# Side-chain preferences of a minibinder against AlpA

The target is the bacterial protein AlpA.

Target sequence: MNHTPYGKIPENGFIRQKQLMPCLPFSSATLWRRIAAGEFPKPIKISARITAWRVEEVKEWICKQCAH

Starting binder sequence: PSKEEELQRKMNEMGDDLEAGQRYVEKSGEEEVTARAIIDMLEDKLSKKDIEKTINFLLRRARKRPKLRRLAKLIIKLYKNQ

In silico complex, binder last:
């Protein structure tokens, strides 16, 4: 069974906010403000009980922050 | 820092999350998606009994703002049904 260290982004699949926030340089309120402004990937509904982000989209966003 | 002060800080943070989440709901219509993410944050940051206190706090913070209160009520409904 794969174990992802706390604060580390999985190689693929989905990431929930608990694992996502340690990877980001801002608060959860700022995350939601950025999502509302179109400045961070939108969350998706995986099932009736699960909201998450596509890892590929999060990684792409992070890479864009590193680019000039 | 006292336990009461730490709880108040966390409740204020959740209030800010509710308001920011509502801005996303207004642009996207994704009320349930947003409510679920806020529930995840409640469960991550708070003990079970402190979640109940925080939910009451969120309802009060949203008291005069109908759309925000609607989101807060949805959070309560979904949290209690899981």
């Amino acid at each position: 069974m794969n174990h992802t260290p706390y604060g580390k982004i999985p190689e693929n699949g989905f990431i929930r906010q608990k694992q996502l926030m340690p990877c980001l340089p801002f608060s959860s309120a700022t995350l939601w403000r950025r999502i509302a402004a179109g400045e961070f990937p939108k969350p998706i509904k995986i099932s009736a009980r699960i909201t998450a982000w596509r890892v590929e989209e999060v990684k792409e966003w992070i890479c864009k922050q590193c680019a000039h | 820092p006292s336990k009461e002060e730490e709880l108040q800080r966390k409740m204020n943070e959740m209030g800010d999350d509710l308001e920011a989440g509502q801005r996303y709901v207004e642009k996207s219509g994704e009320e349930e998606v947003t409510a679920r993410a806020i529930i995840d944050m409640l469960e991550d940051k708070l003990s079970k009994k402190d979640i109940e206190k925080t939910i009451n706090f969120l309802l009060r913070r949203a008291r005069k703002r109908p759309k925000l209160r609607r989101l807060a009520k949805l959070i309560i409904k979904l949290y209690k049904n899981q």

All structures and outcomes described here are computed predictions, and none has been checked by experiment.

## 1. p.Glu32Phe

Glu32, on binder helix 2, forms a salt bridge with target Lys45. With phenylalanine in its place, the mutant is predicted to bind more weakly, so the starting sequence remains the working design. No reliable bound structure emerges, but a hydrophobic ring may be poorly suited to these charged surroundings.

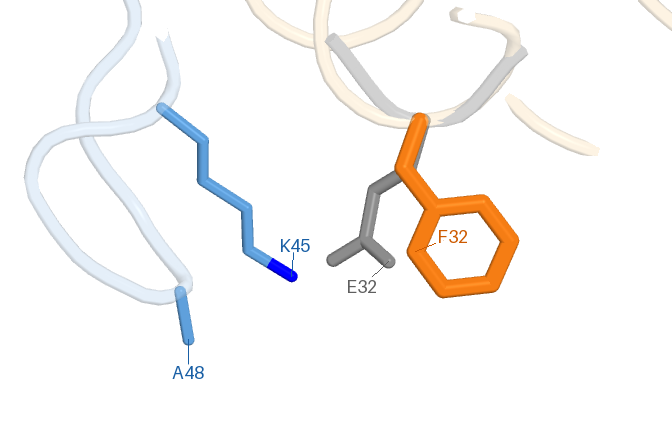
The p.Glu32Phe mutant is overlaid on the earlier pose, with the old side chain gray, the new one orange, and target Lys45 and Ala48 blue. The close-ups each come from a single predicted structure, whose polar contacts are dashed; only those that persist from model to model count as bonds in the text.

## 2. p.Arg23Glu

On binder helix 1, Arg23 only grazes target Ala36. Glutamate here is predicted to tighten binding and joins the working design. Glu23 rests against target Arg33 and forms a salt bridge with it, while binder Ala20 trades contact with target Trp32 for Arg33. The gain could come from these contacts or simply from removing a bulky arginine near another arginine.

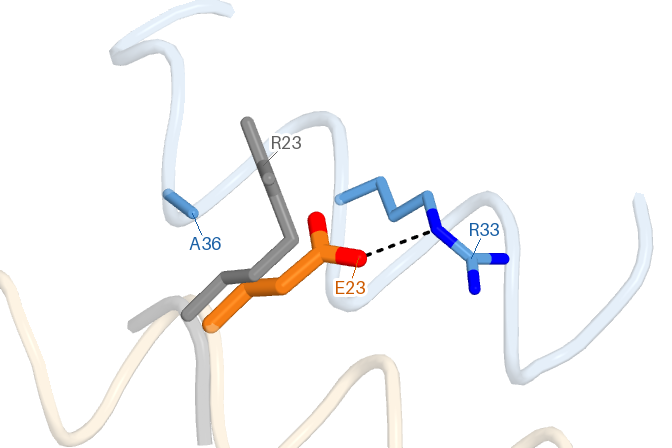
The p.Arg23Glu swap is shown with target Arg33 and Ala36.

## 3. p.Asp17Glu

Asp17, on binder helix 1, hydrogen-bonds to target Ser28 and the backbone of Ala29. Lengthening it by one methylene gives a mutant predicted to bind far more tightly, which becomes the working design. Glu17 hydrogen-bonds to target Gln17, Ser28 and Trp32 and lies against the latter two. The charge is unchanged, so extra reach probably lets the carboxylate engage donors that aspartate misses.

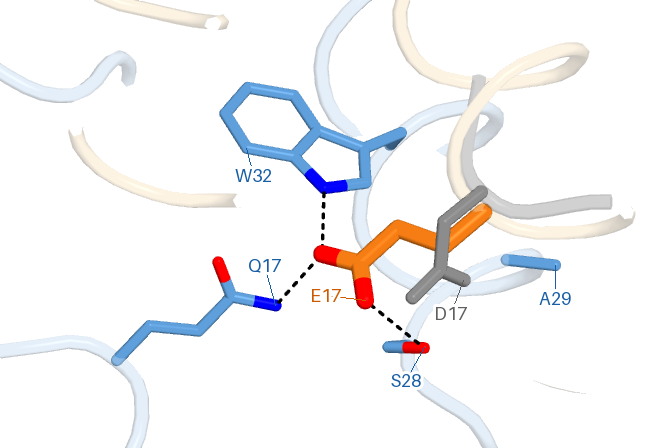
Target Gln17, Ser28, Ala29 and Trp32 are drawn around p.Asp17Glu.

## 4. p.Ala20Trp

Tryptophan replaces Ala20, whose methyl group on binder helix 1 meets target Ala29 and Arg33. Predicted binding is much worse, and alanine stays. The mutant cannot be placed with confidence, plausibly because the proteins approach too closely here to admit an indole ring.

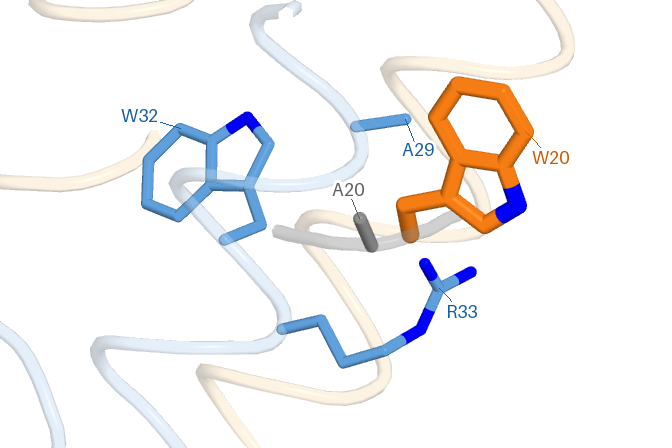
The p.Ala20Trp swap appears beside target Ala29, Trp32 and Arg33.

## 5. p.Glu32Ile

In the current working design, binder Glu32 merely brushes target Ala48. The isoleucine mutant is predicted to bind far more weakly and is set aside. Its bound arrangement is uncertain. With no salt bridge to lose in this background, the likelier cost is putting a hydrophobic group at a position that prefers a polar one.

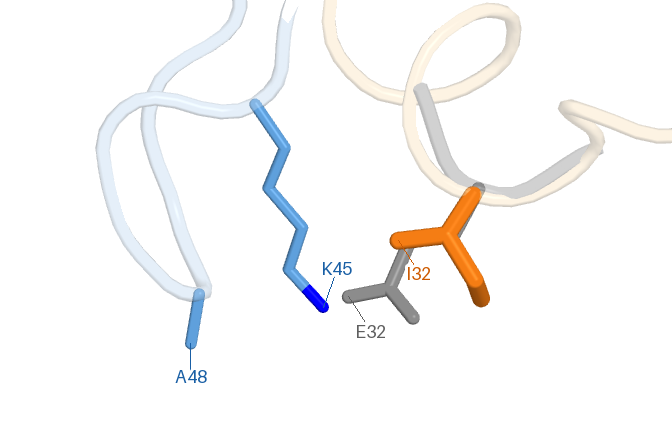
Superposed on the earlier pose, p.Glu32Ile is shown with target Lys45 and Ala48.

## 6. p.Lys27Met

Lys27, on binder helix 1, leans on target Ala36, and methionine offers similar length without the charge. This mutant is predicted to bind much worse, so lysine is retained. There is no dependable complex to inspect, but the result suggests that the amino group matters as well as the aliphatic chain.

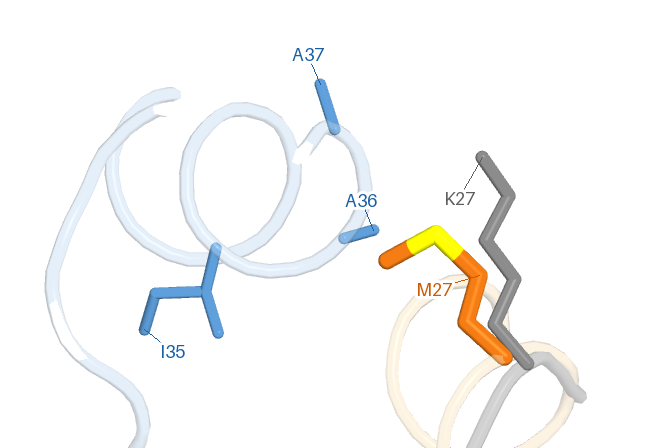
The p.Lys27Met mutant is laid over the earlier pose beside target Ile35, Ala36 and Ala37.

## 7. p.Arg36Tyr

Arg36, on binder helix 2, lies against target Arg49, bringing two positive charges together. A swap to tyrosine is predicted to weaken binding greatly and is not kept. The new contacts cannot be assigned reliably. Any relief from repulsion is perhaps outweighed by the difficulty of fitting a rigid ring.

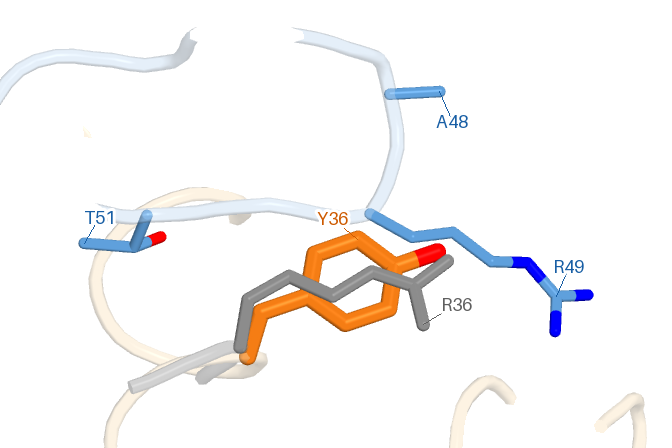
Target Ala48, Arg49 and Thr51 are shown with p.Arg36Tyr.

## 8. p.Glu17Arg

Arginine replaces binder Glu17, the hydrogen-bond partner of target Gln17, Ser28 and Trp32. The prediction is for far weaker binding, and the working design keeps glutamate. No convincing pose results. Arginine is larger, positive and a hydrogen-bond donor, so it probably cannot stand in for a carboxylate acceptor.

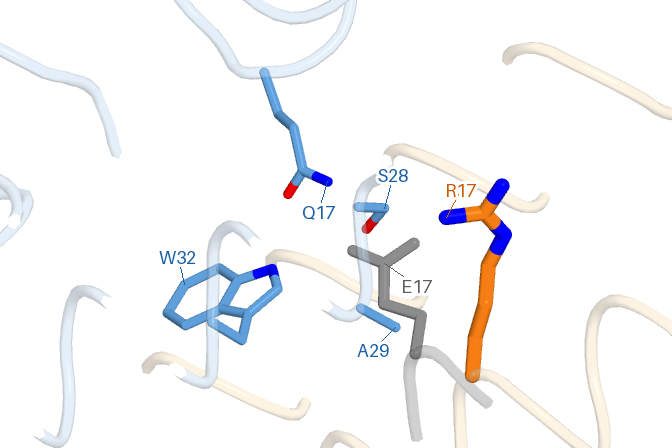
The p.Glu17Arg swap is drawn with target Gln17, Ser28, Ala29 and Trp32.

## 9. p.Val33Lys

Val33, on binder helix 2, nestles against target Pro43 and Thr51, with a backbone hydrogen bond to the latter. The lysine mutant is predicted to bind much more weakly and is dropped. Its placement is unresolved, though a long, charged chain seems a poor substitute for compact nonpolar packing, especially near target Lys45.

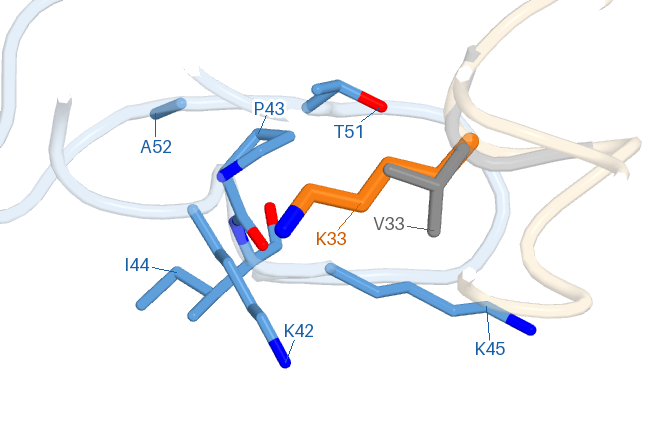
Overlaid on the earlier pose, p.Val33Lys appears with target Lys42, Pro43, Ile44, Lys45, Thr51 and Ala52.

## 10. p.Met41Ile

Met41, on binder helix 2, contacts target Gln17, Lys18 and Met21. With isoleucine, predicted binding is far worse, so methionine remains. The mutant yields no trustworthy complex. Both residues are hydrophobic, which points to shape: the shorter, β-branched isoleucine may fail to span a surface that flexible methionine can follow.

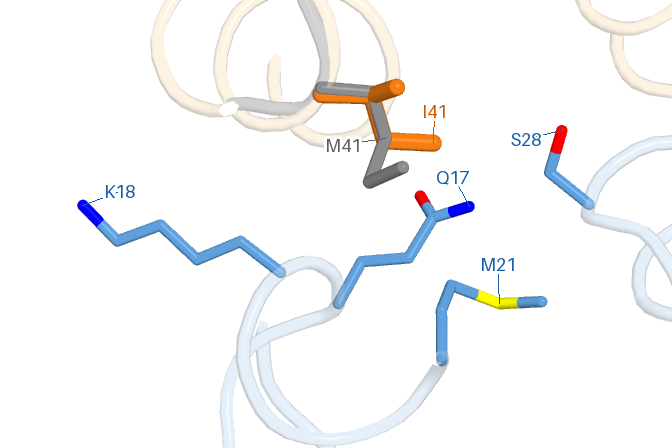
The p.Met41Ile mutant is superposed on the earlier pose with target Gln17, Lys18, Met21 and Ser28.

## 11. p.Arg36Asn

Asparagine replaces binder Arg36, which still sits against the like-charged target Arg49. The mutant is predicted to bind better and becomes the working design. Asn36 keeps the contact with Arg49 and hydrogen-bonds to the backbone of target Ala48. Nearby, target Lys45 regains a salt bridge with binder Glu32 and contact with binder Val33. A small neutral amide probably removes the repulsion without tyrosine's bulk.

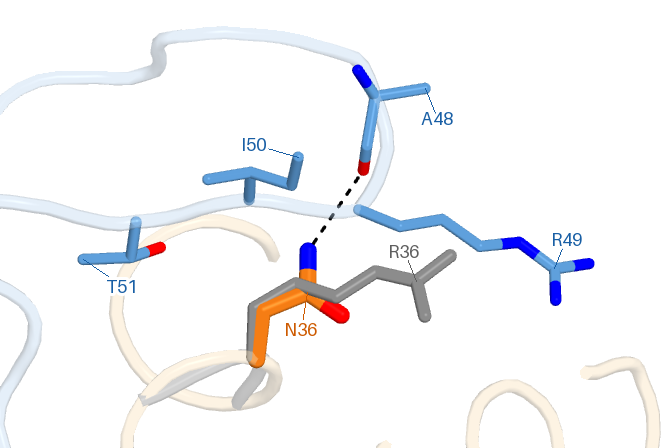
Target Ala48, Arg49, Ile50 and Thr51 are drawn beside p.Arg36Asn.

## 12. p.Asp16Trp

Asp16, on binder helix 1, makes only glancing contact with target Ala29 and Arg33. Tryptophan gives weaker predicted binding and is not adopted. Its ring just skims Ala29, so the contacts do not explain the loss, although leaving a large hydrophobic group exposed may contribute.

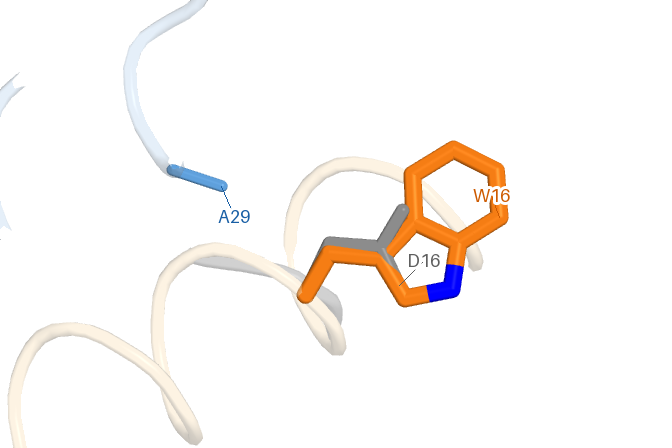
The p.Asp16Trp swap is shown with target Ala29.

## 13. p.Glu32Lys

This swap reverses the charge of binder Glu32, now paired with target Lys45. The mutant is predicted to bind about as well, and glutamate stays. Lys32 has no persistent target contact, so the salt bridge appears dispensable. Taken with the phenylalanine and isoleucine results, this suggests that polarity matters more here than the sign of the charge.

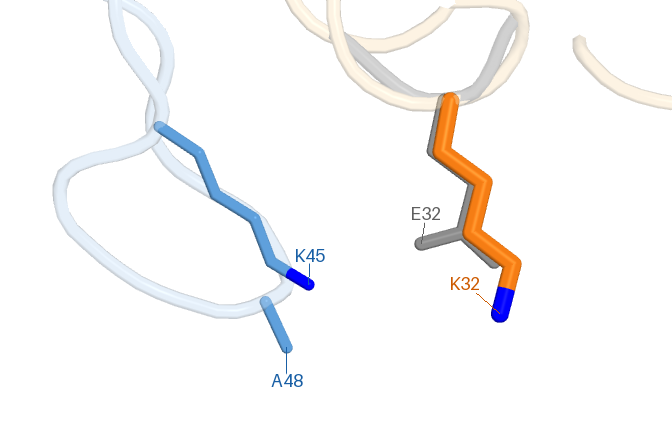
Target Lys45 and Ala48 appear alongside p.Glu32Lys.

## 14. p.Ala37Ser

Serine adds a hydroxyl to Ala37, which sits on binder helix 2 against target Trp32 and Thr51. Predicted binding is essentially unchanged, and the working design keeps alanine. Ser37 preserves both contacts and hydrogen-bonds to target Gln17, a bond that may only repay the cost of stripping water from the hydroxyl.

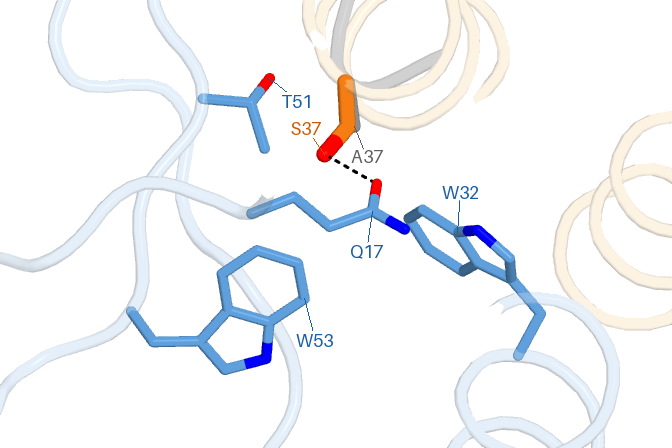
The p.Ala37Ser swap is drawn with target Gln17, Trp32, Thr51 and Trp53.

## 15. p.Thr34Val

Thr34, on binder helix 2, touches target Trp32. The similarly shaped valine makes little difference to predicted binding and is not carried forward. Val34 still meets Trp32, although binder Tyr24 loses contact with target Pro43. Shape therefore seems to count for more than the hydroxyl.

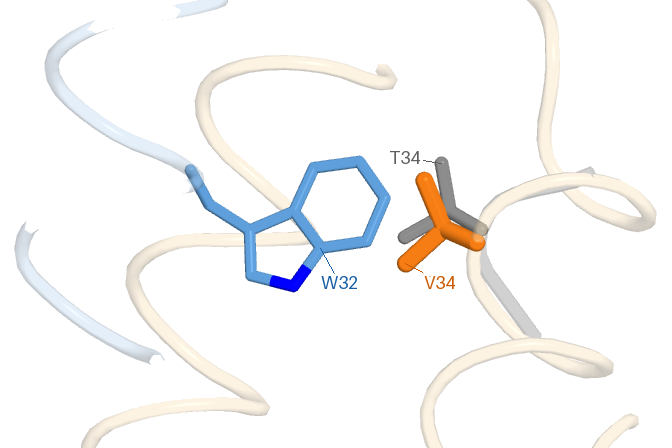
Target Trp32 is shown next to p.Thr34Val.

## 16. p.Leu42Met

Leu42, on binder helix 2, has no sustained contact with AlpA. The methionine mutant is predicted to bind about equally well, so leucine is kept. Met42 does not engage the target either, which probably explains why this conservative swap has so little effect.

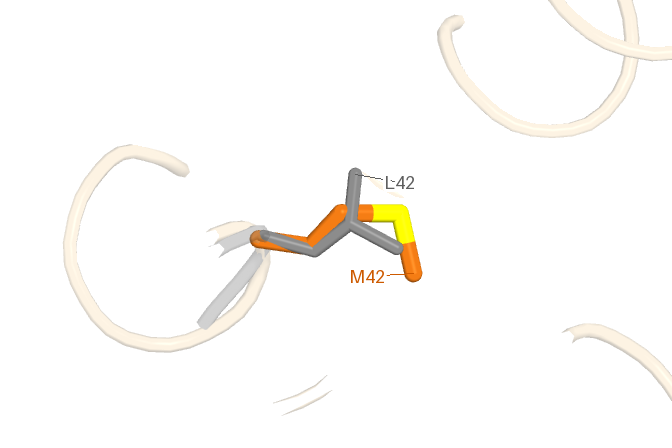
The p.Leu42Met swap is shown with no target residue near enough to draw.

## 17. p.Glu23Lys

Lysine replaces binder Glu23, the salt-bridge partner of target Arg33. Predicted binding stays about the same, and glutamate is retained. Lys23 puts a like charge near Arg33, which also loses its contact with binder Ala20, so the contacts do not account for this tolerance. The earlier gain at this position may owe more to removing arginine specifically than to charge pairing, though the background has since changed.

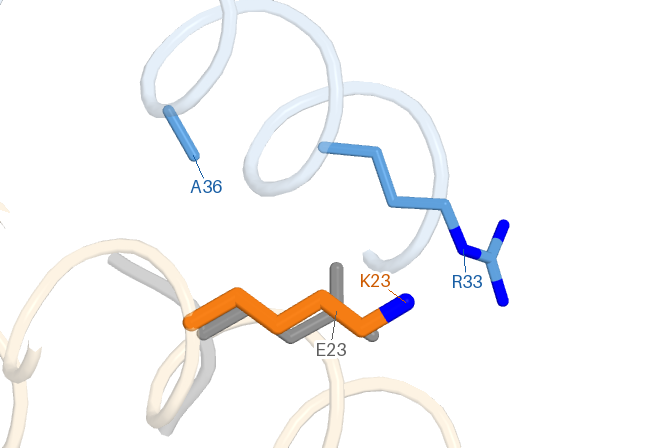
Target Arg33 and Ala36 are drawn with p.Glu23Lys.

## The final design and what AlpA favors

The best design overall is mutant 11, p.Asp17Glu + p.Arg23Glu + p.Arg36Asn, which is predicted to bind far more tightly than the starting binder and has a confidently modelled interface.

Final sequence: PSKEEELQRKMNEMGDELEAGQEYVEKSGEEEVTANAIIDMLEDKLSKKDIEKTINFLLRRARKRPKLRRLAKLIIKLYKNQ

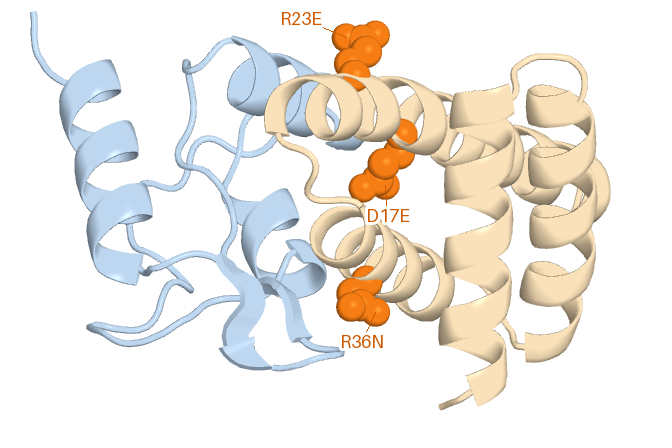
The whole final complex shows AlpA in pale blue and the binder in pale orange, with side chains that differ from the start as orange spheres.

The predictions favor a binder whose first two helices gather around target Trp32. On binder helix 1, the clearest preference is for glutamate at position 17, long enough to hydrogen-bond with target Gln17, Ser28 and Trp32. They also favor a small residue at binder position 20, lysine at 27, and glutamate over arginine at 23, where lysine is tolerated too. Binder Tyr24 covers target Trp32, Ile35, Ala36 and Pro43, but no swap tests its importance.

On binder helix 2, the predictions favor compact, nonpolar valine at 33, a small neutral amide at 36 and flexible methionine at 41. Position 32 accepts either charge, 34 accepts threonine or valine, and 37 accepts alanine or serine. Binder Asp40 and Asp44 meet target Arg16 and Lys18, respectively, and are likewise untested.

The changes to avoid, because they are predicted to weaken binding, are large aromatic rings at binder positions 16, 20 and 36, hydrophobic replacements at 27 and 32, long positive side chains at 17 and 33, and β-branched isoleucine at 41.